# Mutating a minibinder against endoribonuclease YbeY

The target is endoribonuclease YbeY from Cellvibrionales.

Target sequence: MSLDTLLFNLLSALMKNMKKQNNLALKSLYLHVQRESAHIQKPSDEELTHWAMTTISFLKTPNTKQELTIRIVNKAESARLNKVFSGKNYATNVLAFPFCAITPRPMAILGDLLICAPIIREEAKAEGKEITAHWAHILVHGLLHLLGFDHKTDSEAKDMESLEAKIMLKLEFPSPFELTSELV

Starting minibinder: SIDFESMSAEEAEELARRLLLEGSAMLEEDAGLDPDDPDDRARKEELMAMIMDNIPNAKIAMARKRRLQ

Predicted complex (target, then binder):
């Protein structure tokens, strides 16, 4: 049995178990936040939850509880996991680990995001972006990847950027793709 | 903690398989416990905590295997 099938079977059984408990914990999102560096300033759990819930609300979502894990990491851990996951020997702002590539939708468990807080701060400073807006954009971007969006083709990139801009405006942030590019 | 960077593709596959099979076995044990028995409820909580620890680690090991293939 393939690893993907084992993971899918475990996740499917776990989802059925949660529904069987007739659970009235009616959160549409169950957010786990893990912080590996206490010294880096980070958004509050309430902010992270609000941004994730808003992103999910733009998509067809199940009535069931959805689960997301956010790990806030330093550069060393981001680089270690990026090497393991992608073969790249450098830290990145976000890594997204979806639960199952073939999982039927809707799904109660979304996956994991590893967000490198030092890189977010550095990027915001270098690009003249407000730090909270940049955090929100990186979370929205990573979560869209978990939900199956990609940007490998020009068409996919345009669709994903359009959705990101709509979500950011709903969150009352400026579009992350400001008209810095030519309007030809 | 698990040292994913030192693993071969075969070791990463073996770890992921073990964690997923253990998770499935723990969930089967959970299904057999009486939710109205206090001792069984404590065991159900312990099993769920262990399942929730296994899932992220299995996913990282699967990503490691994919990268090395």
């Amino acid at each position: 049995m393939s690893l993907d099938t084992l993971l899918f079977n475990l996740l499917s059984a776990l989802m059925k178990n949660m529904k069987k408990q007739n659970n009235l914990a009616l959160k549409s999102l169950y957010l786990h936040v893990q912080r590996e560096s206490a010294h880096i300033q980070k958004p509050s759990d309430e902010e992270l939850t609000h941004w994730a819930m808003t992103t999910i609300s733009f998509l067809k979502t199940p009535n069931t509880k959805q689960e997301l894990t956010i790990r806030i990491v330093n550069k060393a851990e981001s680089a270690r996991l990026n090497k393991v996951f992608s073969g790249k020997n450098y830290a990145t702002n976000v890594l997204a680990f979806p639960f199952c590539a073939i999982t039927p939708r809707p799904m109660a468990i979304l996956g994991d995001l590893l967000i490198c807080a030092p890189i977010i701060r550095e990027e915001a400073k270098a690009e003249g972006k407000e730090i909270t807006a940049h955090w929100a954009h990186i979370l929205v971007h990573g979560l869209l990847h978990l939900l199956g969006f990609d940007h490998k083709t020009d068409s996919e990139a345009k669709d994903m950027e359009s959705l990101e801009a709509k979500i950011m405006l709903k969150l009352e942030f400026p579009s992350p793709f400001e008209l810095t590019s030519e309007l030809v | 903690s698990i040292d994913f960077e030192s693993m071969s593709a075969e070791e990463a596959e073996e770890l992921a398989r073990r964690l997923l099979l253990e998770g499935s076995a723990m969930l089967e044990e959970d299904a057999g416990l009486d939710p109205d028995d206090p001792d069984d409820r404590a065991r159900k909580e312990e099993l769920m905590a262990m399942i929730m620890d296994n899932i992220p680690n299995a996913k990282i090991a699967m990503a490691r295997k994919r990268r090395l293939q």

Every structure here is computed, and every verdict on binding comes from prediction rather than measurement.

## Round 1: M52W

Met52 sits in the binder's second helix. The starting design has no reliable pose, so its contacts are unknown.

With tryptophan here, the design ranks far better and becomes the current lead. Trp52 rests against the target's Leu11, Leu14, Leu59, Thr61, Pro62 and Leu147 and hydrogen bonds to the Lys60 backbone. The broad ring probably gives this leucine-rich surface an anchor that flexible methionine could not.

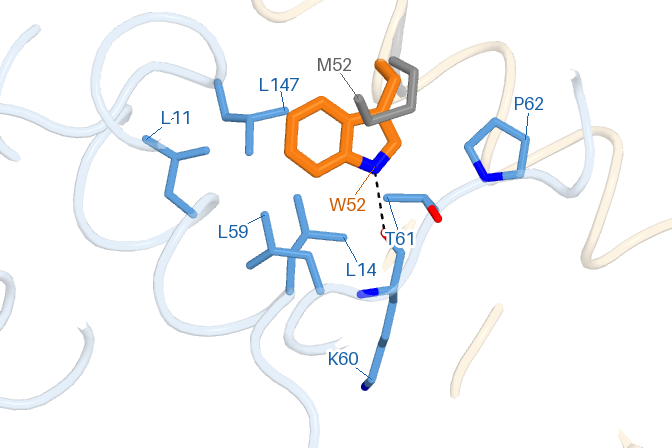
M52W, with the old binder laid onto the new pose, shows the old side chain in gray, the new one in orange and target residues including Leu11, Leu14 and Lys60 in blue. Each close-up shows one of several predicted models, with close polar atoms joined by dashes; the text follows the consensus of the predictions, so the two can differ.

## Round 2: L20W and I60F

In the binder's first helix, Leu20 lies against target Leu3, Leu6 and Leu7. In the second, Ile60 touches target Cys100.

The pair is expected to reduce affinity sharply and is dropped. No convincing pose remains. The rings may be too bulky for these sites, though either mutation could be responsible.

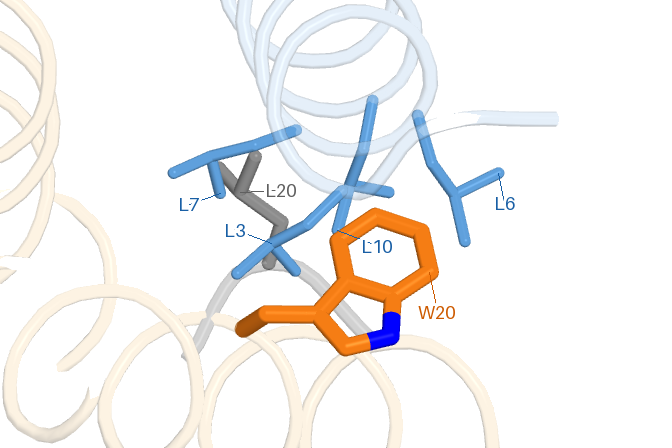
L20W is shown with target Leu3, Leu6, Leu7 and Leu10.

## Round 3: L27V

Leu27, further along the binder's first helix, contacts target Ala13 and Leu14.

The ranking hardly moves, and the current lead stays. Valine keeps Leu14 but no longer reaches Ala13, suggesting that this contact contributes little.

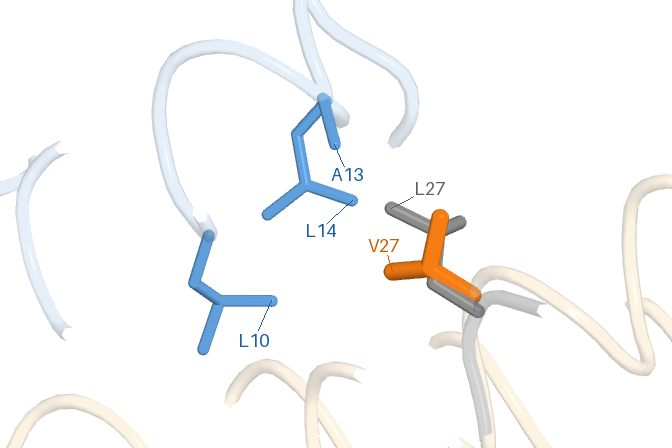
L27V appears beside target Leu10, Ala13 and Leu14.

## Round 4: W52F

The binder's Trp52 covers the patch around target Leu11, Leu14 and Leu147 and bonds to the Lys60 backbone.

Phenylalanine ranks far worse, so tryptophan stays. The binder shifts, leaving Phe52 on target Leu14 and Tyr30. Its Leu27 gains target Asn17, but its Glu45 and Met48 lose contacts along target Thr61 to Asn63. An aromatic ring alone seems insufficient: tryptophan is larger and can donate a hydrogen bond, which neither phenylalanine nor methionine does.

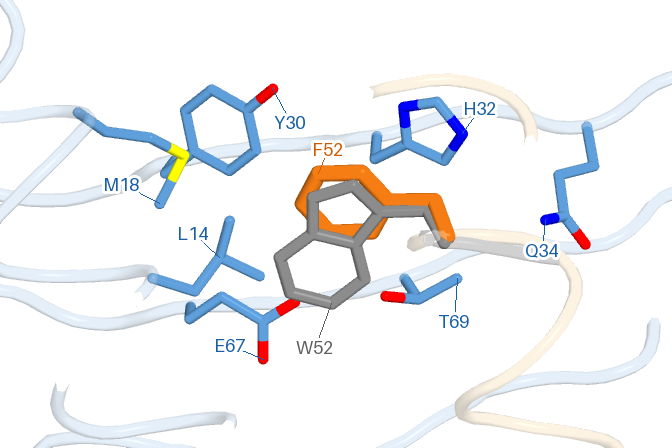
W52F is drawn near target Leu14, Tyr30 and His32, with the old binder laid onto the new pose.

## Round 5: L21M and L27Y

Both positions are in the binder's first helix, with Leu21 on target Leu6 and Leu27 on target Ala13 and Leu14.

Predicted affinity is essentially unchanged, and neither mutation is kept. Met21 only grazes Leu6, while Tyr27 touches Ala13 and hydrogen bonds to its backbone and to target Lys60. Elsewhere, binder Ile51 gains target Leu10 and binder Glu45 loses a bond to target Asn63. The gains and losses may simply cancel.

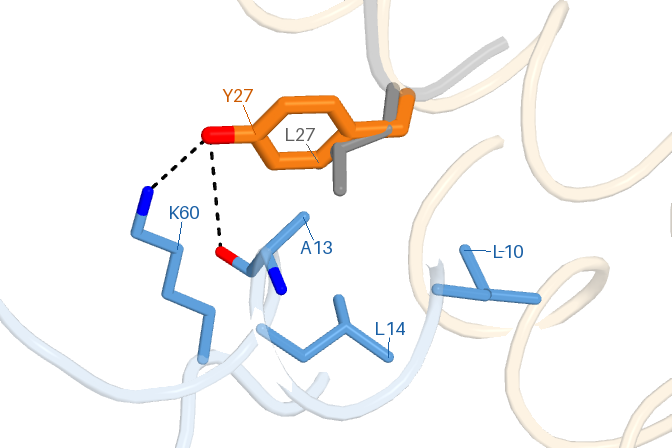
L27Y is shown among target Leu10, Ala13, Leu14 and Lys60.

## Round 6: E13V and G23Y

On the binder's first helix, Glu13 leans on target Leu3, and Gly23 just brushes target Leu10.

This variant ranks far worse and is discarded. The model cannot place it reliably. Valine is a weak helix former, and tyrosine needs much more room than glycine, so either might disturb the helix's fit.

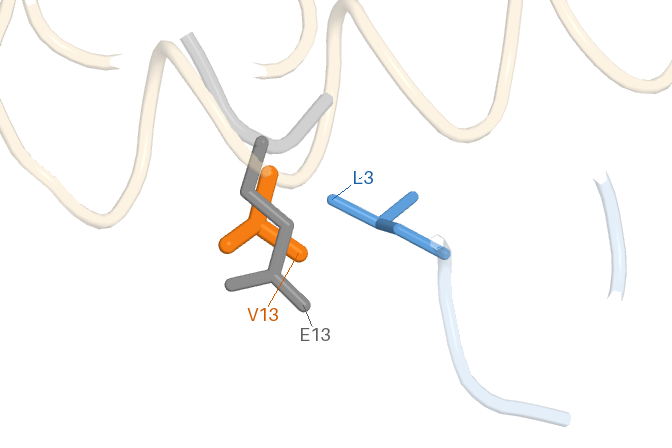
E13V sits by target Leu3, with the variant laid onto the earlier design's pose.

## Round 7: K59R

Lys59, in the binder's second helix, lies against target Leu7 and Gly148.

Although it keeps the positive charge, the mutation is expected to reduce affinity, and lysine stays. Arg59 instead contacts target Pro98 and Leu147 and bonds to the Leu146 backbone, while binder Leu21 loses target Leu6. Lysine's slim chain may suit the space beside Leu7 better than arginine's wide tip.

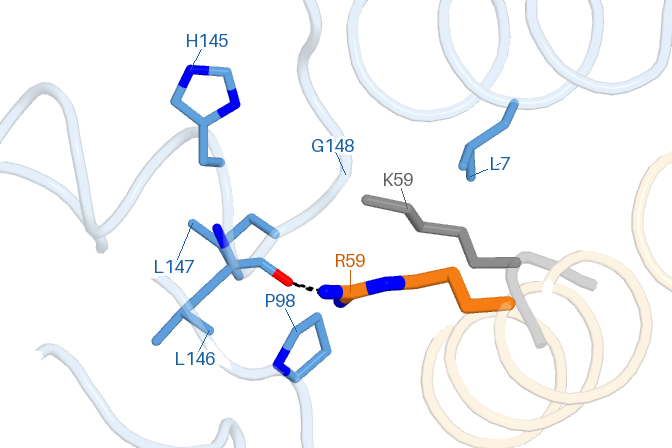
K59R is drawn with target Leu7, Pro98, Leu146, Leu147 and Gly148.

## Round 8: E45P, M48V and R66E

All three lie in the binder's second helix. Glu45 touches target Pro62 and hydrogen bonds to Asn63, Met48 rests on target Leu14 and Lys60 to Pro62, and Arg66 sits near the like-charged target Lys152.

A large drop in affinity is predicted, so the current lead stands. The variant has no dependable pose. Proline may distort the helix and valine lacks methionine's reach, which could outweigh any relief from reversing the charge at 66.

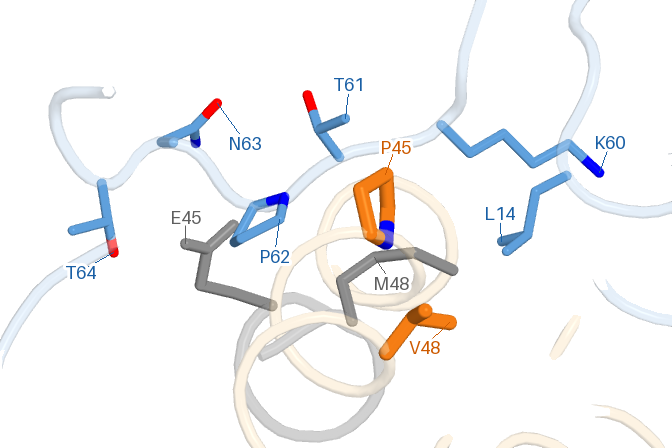
E45P and M48V appear near target Leu14 and Lys60 to Thr64, with the variant laid onto the earlier design's pose.

## Round 9: E45N, I51M and K59H

Along the binder's second helix, Glu45 bonds to target Asn63, Ile51 contacts target Leu14, and Lys59 meets target Leu7 and Gly148.

Together these rank far worse and are set aside. No trustworthy pose emerges. Histidine lacks lysine's length and reliable charge, but the other two mutations could equally explain the result.

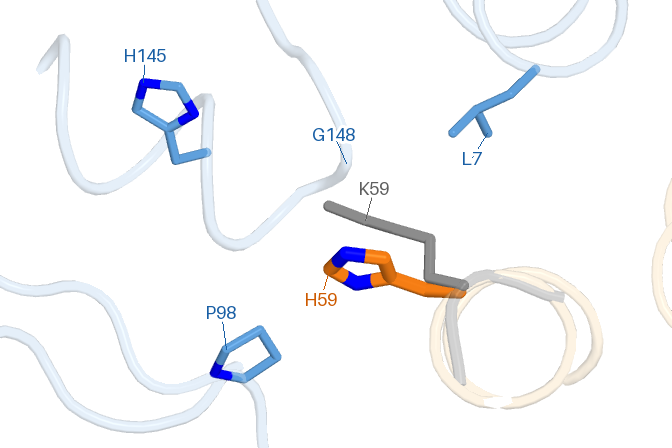
K59H is shown by target Leu7, Pro98, His145 and Gly148, with the variant laid onto the earlier design's pose.

## Round 10: E13M, L27K and D53Y

The binder's Glu13 touches target Leu3, and its Leu27 touches target Ala13 and Leu14. Asp53, in the second helix, makes only glancing contact with target Arg105.

Affinity is expected to fall steeply, and none of these is carried forward. The placement becomes uncertain. A charged lysine may suit the nonpolar patch at 27 less well than leucine, valine or tyrosine, though its effect is not isolated.

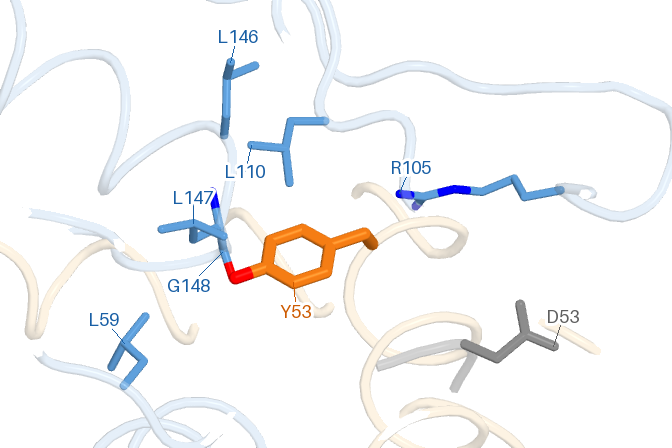
D53Y appears near target Arg105, Leu110 and Leu147, with the variant laid onto the earlier design's pose.

## Round 11: L21E, L27F and P56F

Binder Leu21 rests on target Leu6, and binder Leu27 on target Ala13 and Leu14. Pro56, within the second helix, has no consistent partner.

The combination is expected to enhance affinity and becomes the current lead. Glu21 skims Leu6, Phe27 adds target Asn17 to the leucine's contacts, and Phe56 settles against target Arg71, Leu81, Phe97 and Leu114.

The pose shifts too. The binder's Phe4 and Glu5 reach target Val84, Glu5 also meets Lys83, and binder Glu45 leaves target Pro62 and Asn63. Replacing a helix-straining proline with a ring that fills a largely hydrophobic site is a plausible explanation, but the three mutations share the credit.

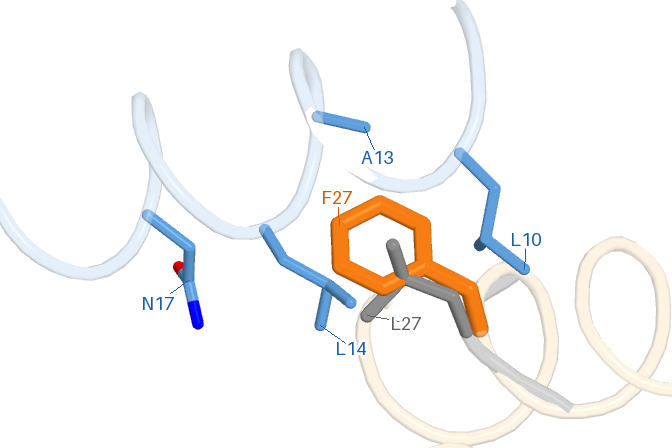
L27F is drawn with target Ala13, Leu14 and Asn17, with the old binder laid onto the new pose.

## Round 12: R17M and K59L

Arg17, in the binder's first helix, touches target Leu3 and hydrogen bonds to the Met1 backbone. Binder Lys59 now lies against target Leu7 and forms a salt bridge with Asp112.

The design ranks far worse, and both original residues stay. It has no credible pose. Methionine and leucine can offer nonpolar contact, but losing the hydrogen bond, the salt bridge or both is probably costly.

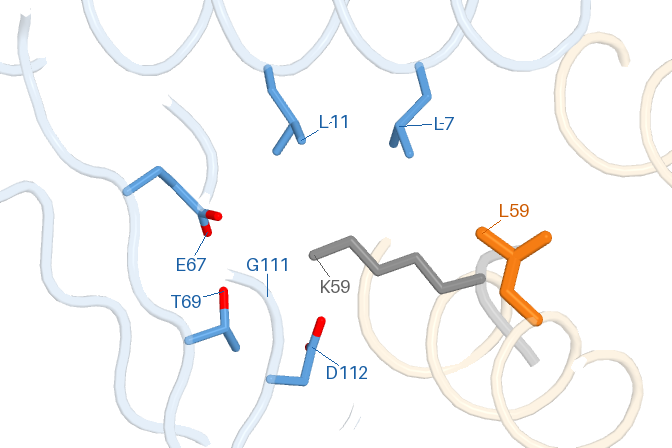
K59L sits near target Leu7, Glu67 and Asp112, with the variant laid onto the earlier design's pose.

## Round 13: A16E, D53P and F56Y

The binder's Ala16 touches target Leu3. Its Asp53 now hydrogen bonds to target Gln34 and pairs with Arg71, while its Phe56 contacts target Arg71, Leu81, Phe97 and Leu114.

These mutations are expected to reduce affinity greatly and are not kept. The binder cannot be positioned with confidence. Each has a possible cost: a charge beside Leu3, a helix-breaking proline in place of a salt bridge, and a hydroxyl in a mostly nonpolar site.

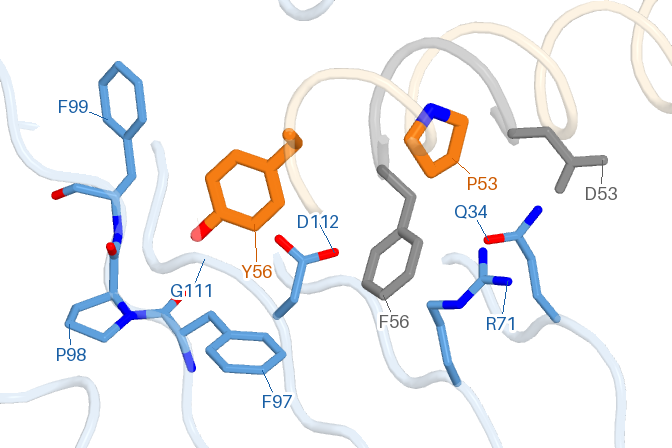
F56Y and D53P are shown near target Gln34, Arg71, Phe97 and Asp112, with the variant laid onto the earlier design's pose.

## Round 14: E45A

Since the pose shifted, the binder's Glu45 has had no lasting contact with the target.

Alanine ranks about the same, so the current lead keeps glutamate. Ala45 finds no partner either, while binder Met62 gains target Phe99 and binder Ala63 loses target Phe85. Position 45 seems to matter little in this pose.

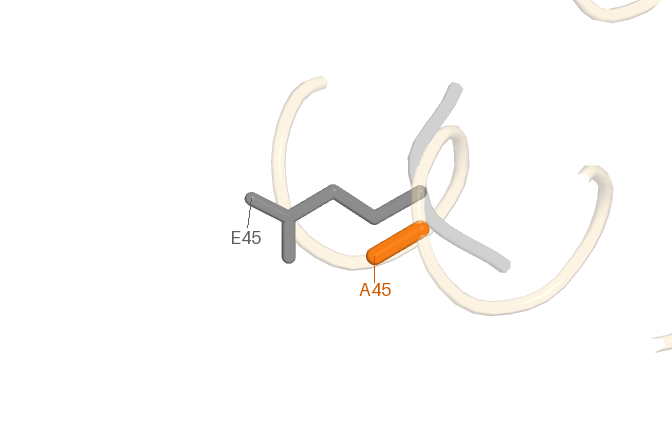
E45A is shown with no target residue close enough to draw.

## Round 15: S24D and A63L

Ser24, in the binder's first helix, brushes target Leu10. Ala63, in the second, touches target Phe85.

This pair ranks better and becomes the current lead. Asp24 only skims target Leu6 and Leu10, whereas Leu63 contacts target Phe97. Binder Ile60 trades target Leu81 for Phe97, and binder Lys59 and Met62 gain target Phe99, with Lys59 packing less against Asp112. Fuller coverage of these aromatic rings may explain the gain, although neither mutation is tested alone.

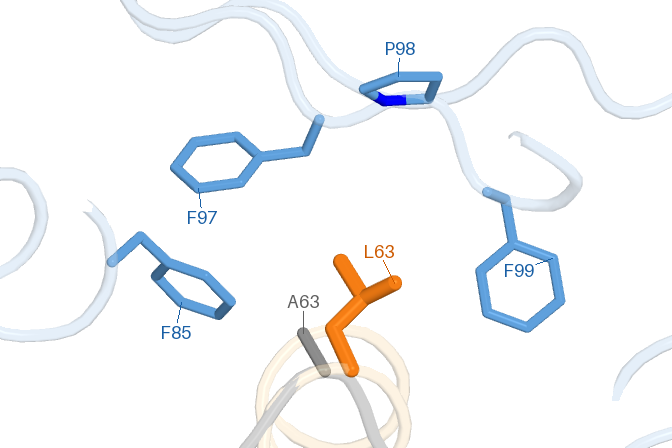
A63L is drawn with target Phe85, Phe97, Pro98 and Phe99.

## Round 16: F56W and L63A

The binder's Phe56 lies against target Arg71, Leu81, Asp112 and Leu114, and its Leu63 against target Phe97.

Predicted affinity falls, so both mutations are dropped. Trp56 keeps the old contacts and adds Phe97, while Ala63 returns to target Phe85. Despite small gains elsewhere, binder Lys59, Met62 and Arg66 all lose target Phe99. That fits a useful role for Leu63, but the larger ring at 56 could also be responsible.

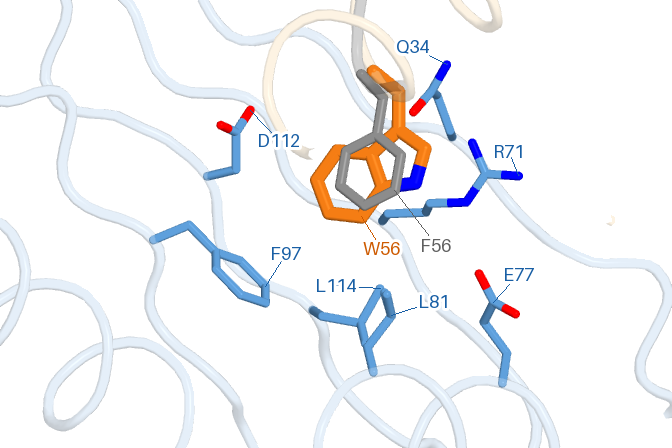
F56W appears among target Arg71, Leu81, Phe97, Asp112 and Leu114.

## Round 17: F4W and A49K

Phe4, in the binder's opening loop, rests on target Val84. Ala49, in the second helix, makes faint contact with target Gln34.

The two are expected to enhance affinity, and both join the current lead. Trp4 spans target Leu81 and Val84, and Lys49 forms a salt bridge with target Glu36. Binder Glu5 also pairs with target Lys83, and the backbone of binder Trp52 bonds to target Gln34, though binder Arg66 loses its bond to the target's Phe99 backbone. Wider nonpolar coverage and matched charges may both contribute.

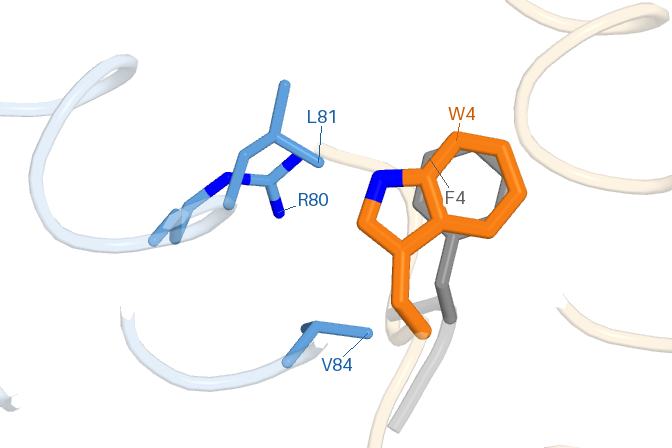
F4W is shown beside target Arg80, Leu81 and Val84.

## What YbeY wants from a binder

The best design is the one from round 17. It ranks far better than the start, has a confidently predicted interface, and carries F4W, L21E, S24D, L27F, A49K, M52W, P56F and A63L.

Its sequence: SIDWESMSAEEAEELARRLLEEGDAMFEEDAGLDPDDPDDRARKEELMKMIWDNIFNAKIAMLRKRRLQ

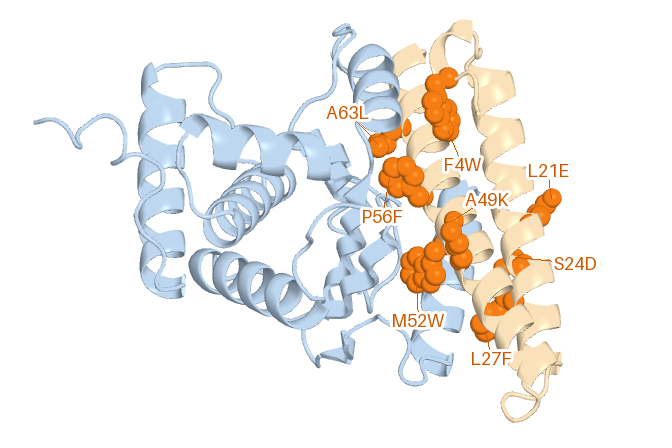
The whole final complex shows the target in pale blue and the binder in pale orange, with side chains that differ from the start as orange spheres.

The predictions favor tryptophan at binder position 52 most clearly, since both methionine and phenylalanine rank far worse in direct comparisons. In the final pose it lies against target Leu11, Leu14, Tyr30, His32 and Gln34. Around it, the binder's nonpolar Leu20, Phe27, Met48, Ile51 and Ile55 cover the target's leucine-rich first helix, with position 27 tolerating several uncharged side chains.

They also favor hydrophobic coverage of the patch formed by target Leu81, Val84, Phe85, Phe97, Phe99 and Leu114. The binder supplies rings at 4 and 56 and aliphatic chains at 60, 62 and 63, though the evidence here comes from combined mutations.

Among the charged positions, the predictions prefer lysine at binder position 59, where it lies along target Leu7 and pairs with Glu67 and Asp112. Further modelled salt bridges join binder Glu5, Lys49, Asp53 and Arg66 to target Lys83, Glu36, Arg71 and Asp4, respectively, and binder Arg17 holds the target's Met1 backbone.

The predictions argue against shrinking Trp52 or replacing Lys59, even with arginine. More tentatively, they discourage new prolines in the second helix, bulky rings at 20, 23 or 60, and trading away side chains that form salt bridges or hydrogen bonds with the target.